Designing a nanobody against Prochlorococcus thioredoxin domain 2

The target was thioredoxin domain 2 from Prochlorococcus, possibly a single domain of a longer protein: MKRLLITLLAFLTFPNVYSSHLNNQRKFIVTSESTKESIELAKYLKNNGVVKYSAYWCPNCLNQSELFGKQAYSELNVVECARDSLDSQTQLCIDKKIKGFPTWEINGRLILGVLSLKELSKLTGFKN

The starting binder was a 119-residue nanobody: EVQLVESGGGLVQPGGSLRLSCAASGFPILFDQMSWVRQAPGKGLEWVSYILGSDDYTNYADSVKGRFTISRDNSKNTLYLQMNSLRAEDTASYYCARGKGSPYNFDVWGQGTLVTVSS

Modelled complex:
């Protein structure tokens, strides 16, 4: 009974402090260019079931993406875990028990952290 | 059941410090925007701060910037608010809240913890 009166007062007005660092799509932008080799690696990783679990607000996730560059990164299978992203697959991240970002899934194993393209190649057997 | 429970409120002198905790259950906070919102006696709600996963992606209301620090421990599923240099105008009930896809829209609220700043 007392709780109902409190909830009626919950109409919120806020100052506009949620400005410039959030965008409408809630995603980061990859700016570096890809190499032919990085594009081929990205396609190979996708074709071999490799997944990157990511969150748009994660600095290391952006660092990882910049190692690939924008063309190669678009070839990857990337799962967005942030619940407030329009493209999110948050339930998949919960089901996979993701503990941090970025996390790579390679052959059913989860590997937390930024991995170099050389490390990813070695872990998956990619040869160019 | 999704639940947020605040703790750590109390009486503190002006210039003092206090740390609030918000324990989340029923969902992992790692994937969510989490906020602190306060209500001074007889006044409306005022948004205080949010965090979008890590300590590096935070924002604050101008009234608390430089004095308050939001953080989270994802392994303990707990949100924190460190309040330093407290002033009488910080006297309020403090709520933690889970964001619902846009700024200032919240779908889960705690019951609140009272902070009183008084000499």
């Amino acid at each position: 009974m007392k709780r109902l009166l409190i909830t009626l007062l919950a109409f919120l007005t806020f100052p506009n402090v949620y400005s410039s660092h959030l965008n409408n799509q809630r995603k980061f932008i990859v700016t570096s260019e890809s190499t032919k080799e990085s594009i081929e690696l990205a396609k190979y990783l996708k074709n071999n079931g490799v997944v990157k679990y990511s969150a748009y607000w994660c600095p290391n996730c952006l660092n990882q993406s910049e190692l690939f560059g924008k063309q190669a990164y678009s070839e990857l299978n990337v799962v967005e875990c942030a619940r407030d992203s329009l493209d999110s697959q948050t339930q998949l991240c919960i089901d996979k028990k993701i503990k941090g970002f970025p996390t790579w899934e390679i052959n059913g194993r989860l590997i937390l952290g930024v991995l170099s393209l050389k490390e990813l190649s070695k872990l998956t057997g990619f040869k160019n | 059941e999704v639940q947020l429970v605040e703790s750590g409120g109390g009486l503190v002198q002006p210039g003092g410090s206090l740390r609030l905790s918000c324990a989340a259950s029923g969902f992992p906070i790692l994937f969510d925007q989490m906020s602190w919102v306060r209500q001074a006696p007889g006044k409306g709600l005022e948004w205080v701060s949010y965090i979008l996963g890590s300590d590096d992606y935070t924002n604050y209301a101008d009234s608390v910037k430089g004095r308050f620090t939001i953080s989270r421990d994802n392994s303990k599923n707990t949100l924190y608010l460190q309040m330093n240099s407290l002033r009488a105008e910080d006297t309020a009930s403090y709520y933690c809240a889970r964001g619902k896809g846009s700024p200032y829209n919240f779908d889960v609220w705690g019951q609140g913890t009272l902070v009183t700043v008084s000499s």

Residues are numbered sequentially along each chain, not by an antibody scheme. All structures and binding outcomes here were predicted from models of the complex, not measured.

The site combined helix and loop residues of the target. In the binder's CDR1, F31 lay against target C81, T90, C93, I94 and F101 and formed a backbone hydrogen bond with R83. Beside it, binder P28 touched target I94, L30 touched K99 and F101, and D32 made a salt bridge with R83. CDR2 met target Y18 and W57, while CDR3 reached L12, F14, V17 and Y18. Each variant was built on, and compared with, the best design so far, called the baseline.

1. With R98Q in CDR3, the binder was predicted to bind more loosely. Binder R98 had sat near target R83, so removing a positive charge might have been expected to relieve repulsion. Yet the variant could not be confidently placed on the target. The arginine may have supported the shape of its own loop, though the contacts did not establish a cause. R98 stayed.

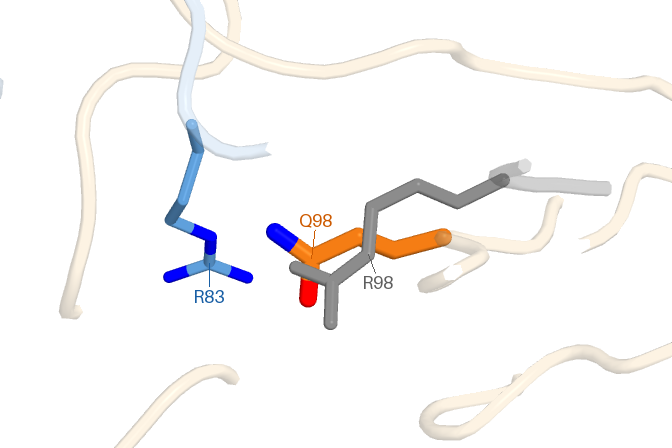
R98Q near target R83, with the old side chain in gray, the new one in orange and target residues in blue. Only one of the repeated predictions is pictured each time, with dashes for its possible hydrogen bonds; the text counts only contacts that most of the models share.

2. The predicted binding of the L52A variant, in CDR2, paralleled the baseline. Binder L52 had packed against target W57, and alanine still did. A methyl group apparently sufficed for this contact, but it offered no advantage, and leucine was retained.

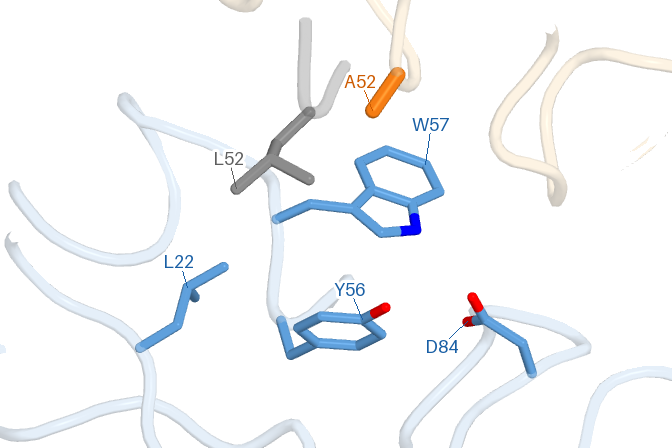
L52A with target L22, Y56, W57 and D84.

3. When F31Y, L52F and Y104S were introduced, one in each CDR, predicted binding weakened. No reliable pose emerged. Tyrosine added a hydroxyl where binder F31 met a largely nonpolar patch, phenylalanine added bulk beside target W57, and serine removed the ring that had touched target F14 and V17. Any of these could have contributed, and none was kept.

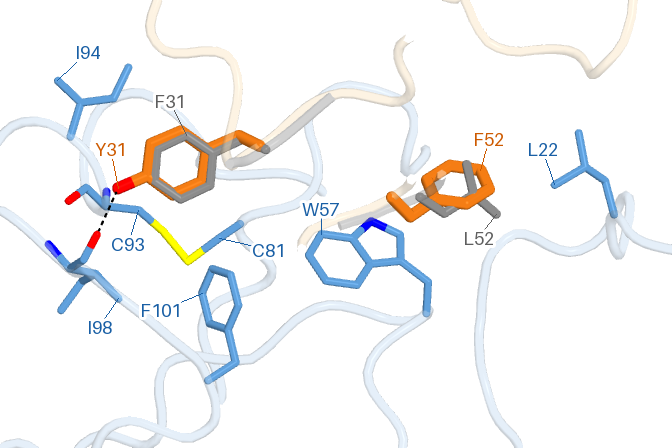
F31Y and L52F with target L22, W57, C81, C93, I94, I98 and F101.

4. Together, L30H, L52T and P103L, again spanning the CDRs, seemed to diminish predicted affinity greatly. The original residues had rested on target K99 and F101, on W57, and on Y18, respectively, whereas the variant's placement was uncertain. Both leucines became more polar, and losing proline may have loosened CDR3. The effects could not be separated, and the baseline stood.

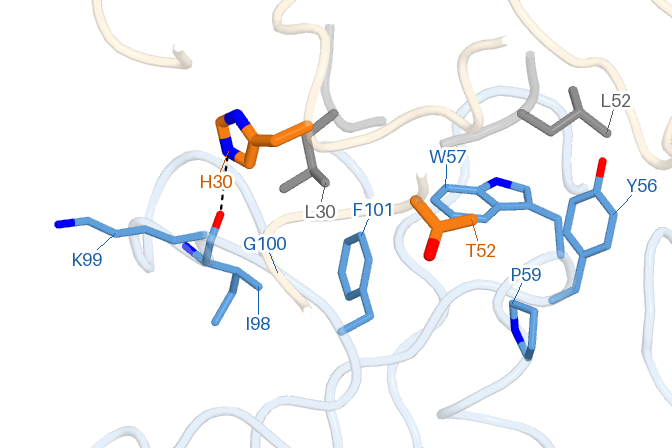
L30H and L52T with target Y56, W57, P59, I98, K99, G100 and F101.

5. With Q33R made in CDR1, the binder was expected to bind about equally well. Binder Q33 had hydrogen-bonded to target Y18. Arginine gave up that bond and only grazed target D84, while binder Y50 gained contact with target V17. The loss and gains may have roughly cancelled. The substitution was not adopted at this point.

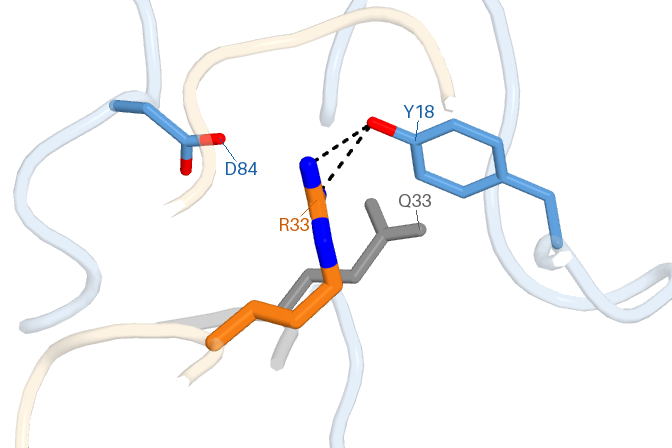
Q33R with target Y18 and D84.

6. The CDR2 substitution L52M gave a binder predicted to hold the target more loosely. Leucine's contact with target W57 gave way to a model with no dependable pose. Methionine is also hydrophobic, but it is longer and more flexible. Since alanine had been tolerated, the position seemed more sensitive to reach or shape than to lost bulk. L52 remained.

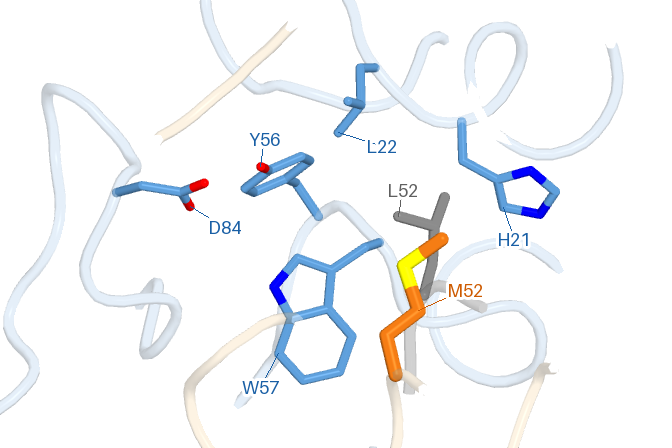
L52M with target H21, L22, Y56, W57 and D84.

7. The variant carrying F31T, N59T and F106Y, one per CDR, greatly underperformed the baseline in predicted binding. Its position on the target was unresolved. Binder N59 had made no steady contact, and F106 had touched target L12. Trading the broadly packed F31 ring for a small polar side chain was the likeliest cost, although this variant did not isolate it. All three were discarded.

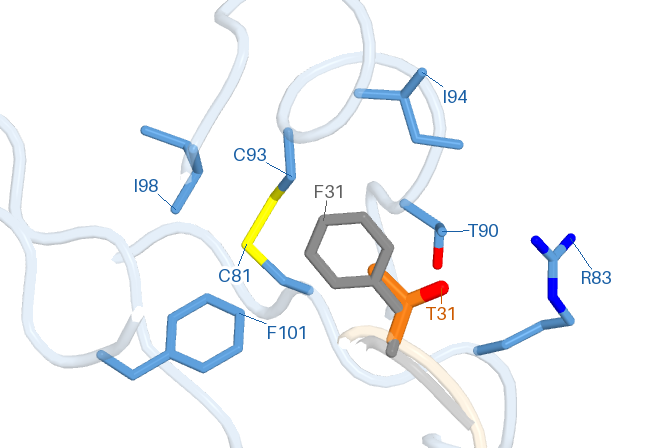
F31T with target C81, R83, T90, C93, I94, I98 and F101.

8. Introducing L52I and G53E in CDR2, with G101L in CDR3, weakened predicted binding. Binder L52 had packed on target W57, G53 had brushed the same residue, and G101 had lain lightly against target R26 and D84. The variant yielded no convincing arrangement. Glycine fits tight spaces and permits unusual backbone angles, so replacing two may have crowded or strained the loops, as might isoleucine's branching. The baseline was unchanged.

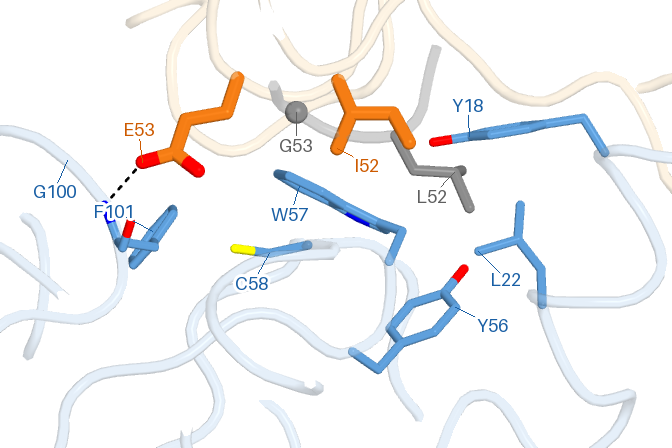
L52I and G53E with target Y18, L22, Y56, W57, C58, G100 and F101.

9. The combination of D32E and Q33R in CDR1 with K100Y in CDR3 seemed to enhance predicted affinity. Binder E32 preserved the packing and salt bridge with target R83. R33 exchanged glutamine's hydrogen bond to Y18 for a salt bridge with target D84 and packing on L22 and W57. Y100 also packed on D84, where lysine had made no steady contact, and binder Y50 and N59 gained contact with target V17.

Opposite charges now met both members of the target's R83 and D84 pair. Because Q33R alone had been neutral, the benefit presumably required one or both of its partners, perhaps to position the arginine. All three substitutions entered the baseline.

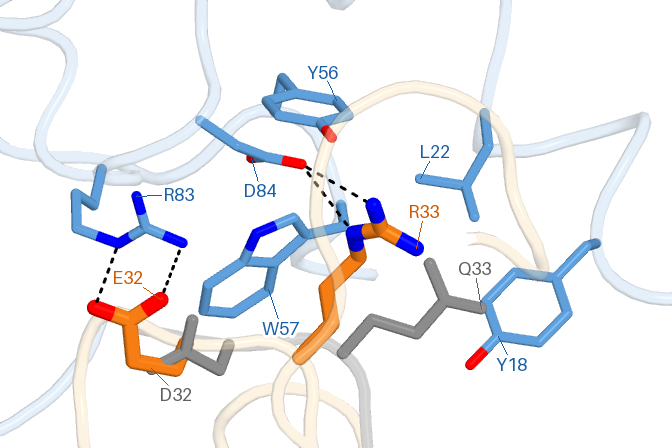
Q33R and D32E with target Y18, L22, Y56, W57, R83 and D84.

10. With Y57R made in CDR2, the binder was expected to bind worse. In the new baseline, binder Y57 rested on target P59. Arginine kept that contact, but binder N59 lost its packing on target V17. A flat aromatic ring plausibly suited proline better than a flexible, charged chain did. Tyrosine was retained.

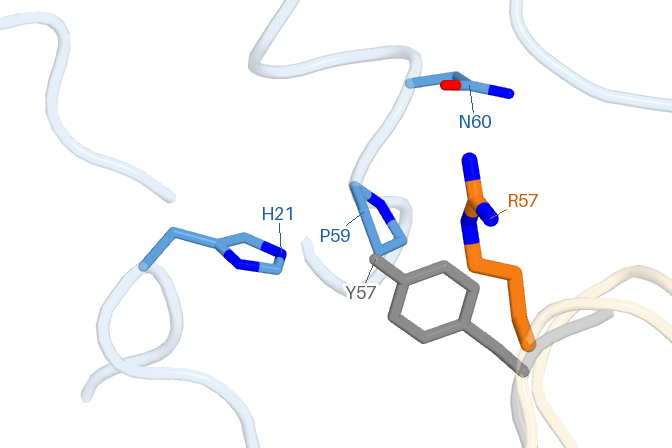
Y57R with target H21, P59 and N60.

11. With Y50N and Y57D in CDR2 and G99F in CDR3, the binder was predicted to bind more loosely. Binder Y50 had covered target V17 and Y18, whereas asparagine merely skimmed V17. D57 still touched target P59. F99 lost glycine's backbone hydrogen bond to target R83 and made only glancing contact with R83 and D84.

Elsewhere, binder F31 lost its backbone bond to R83, P103 left target L22, and Y104 lost its bond to the target P15 backbone. New packing of binder F106 on target F14 evidently did not compensate. The spread of losses suggested a disturbed fit, and the variant was dropped.

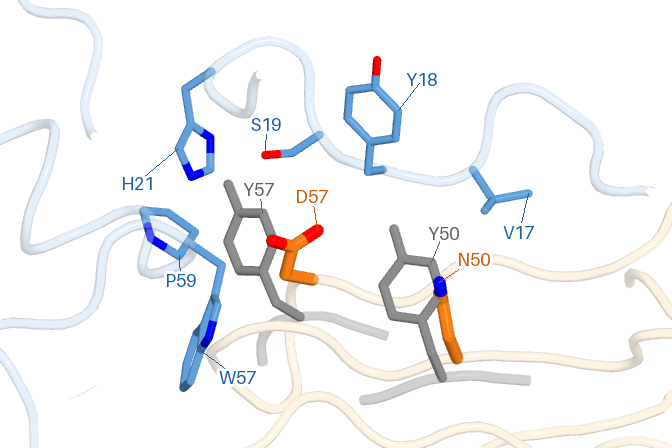
Y57D and Y50N with target V17, Y18, S19, H21, W57 and P59.

12. The G101Q variant, in CDR3, underperformed the baseline in predicted binding. The backbone hydrogen bond at this position switched from target D84 to R26, and the pose shifted. Binder Y57 gained packing on target W57, but R33 lost its packing on L22 and W57, and framework W47 left target P15. The loop probably needed glycine's small size or flexibility to sit against D84, so G101 stayed.

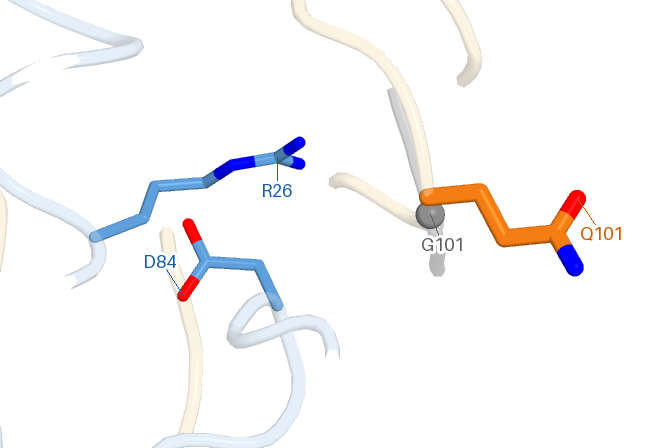
G101Q with target R26 and D84.

13. When R33G was introduced in CDR1, along with G99D and V108A in CDR3, predicted binding weakened sharply. No trustworthy pose was found. R33G removed the side chain that had paired with target D84 and packed on L22 and W57. G99D added a negative charge near D84, at a residue whose backbone had bonded to R83. Binder V108 had only brushed target L4, making the first two the likelier causes. None was carried forward.

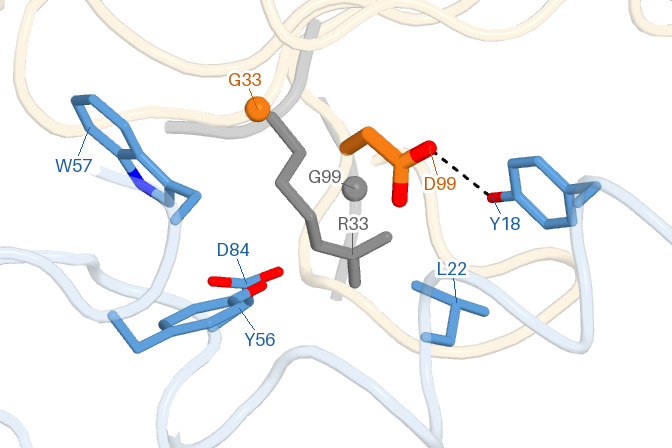
R33G and G99D with target Y18, L22, Y56, W57 and D84.

14. F31V and S35D in CDR1, combined with G101R in CDR3, seemed to diminish predicted affinity substantially. Valine kept target C81, T90 and the backbone bond to R83, but no longer reached C93, I94 or F101. R101, like Q101 before it, bonded through its backbone to target R26 instead of D84. Binder R33 lost its salt bridge and its packing on W57, and L45 left target L8.

There were also gains. D35 hydrogen-bonded to target Y18, which serine had scarcely touched, and binder L52, Y57 and Y100 picked up target H21, W57 and R83, respectively. These apparently could not offset the losses, and the baseline held.

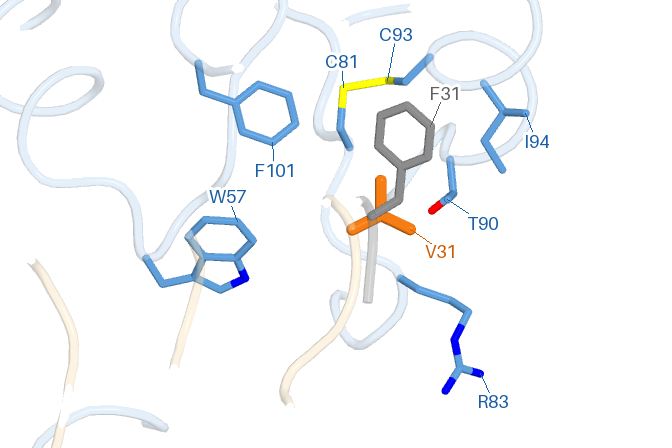
F31V with target W57, C81, R83, T90, C93, I94 and F101.

15. With P28Y made in CDR1, the binder was expected to bind far better. Both proline and tyrosine packed on target I94, but tyrosine offered a broader surface and freed the backbone from proline's constraint. New contacts appeared in CDR2: binder Y50 with target L22, L52 with P59, and S54 with F101. The whole binder may have settled more snugly, though the unchanged local partner did not by itself explain so large a gain. P28Y was kept.

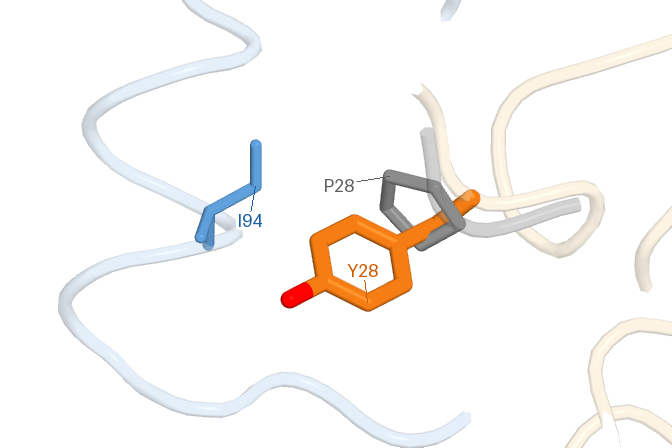
P28Y with target I94.

The best design carried P28Y, D32E, Q33R and K100Y. It was predicted to bind far better than the start, with a confidently modelled interface: EVQLVESGGGLVQPGGSLRLSCAASGFYILFERMSWVRQAPGKGLEWVSYILGSDDYTNYADSVKGRFTISRDNSKNTLYLQMNSLRAEDTASYYCARGYGSPYNFDVWGQGTLVTVSS

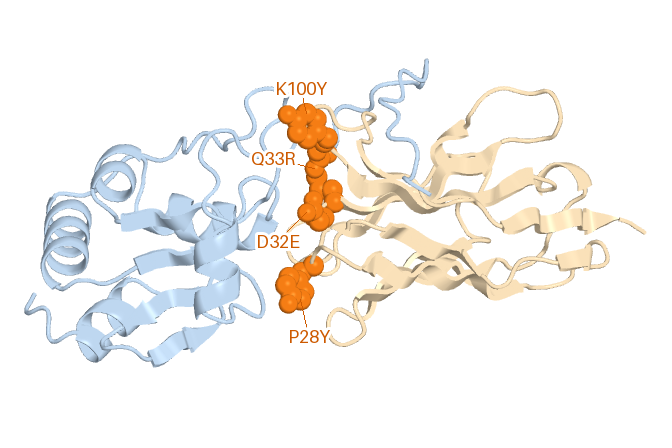
The whole final complex, with the target in pale blue, the binder in pale orange and the side chains that differ from the start as orange spheres.

For this target, the predictions favored aromatic packing in CDR1: tyrosine at binder position 28 against target I94, and phenylalanine at 31 across C81, T90, C93, I94 and F101, with L30 alongside. Every replacement of F31 fared worse, though always in combination with other substitutions.

At target R83 and D84, they favored complementary charges, binder E32 and R33, together with Y100, a set supported as a group. Glycines at 99 and 101 supplied backbone hydrogen bonds to the same pair, with the clearest evidence for keeping G101. Arginine was preferred to glutamine at 98 despite the nearby like charge, and binder D107 formed a further salt bridge with R83 in the final model.

In CDR2, the models favored leucine or alanine at 52 beside target W57, and tyrosine at 57 on P59. The final interface also used binder S54 and D55 for hydrogen bonds to target F101 and N60, respectively, and Y50, P103 and Y104 for packing on Y18. The predictions argued against methionine at 52, charge at 57, side chains in place of the CDR3 glycines, and shrinking the aromatic residues that covered the target's nonpolar surface.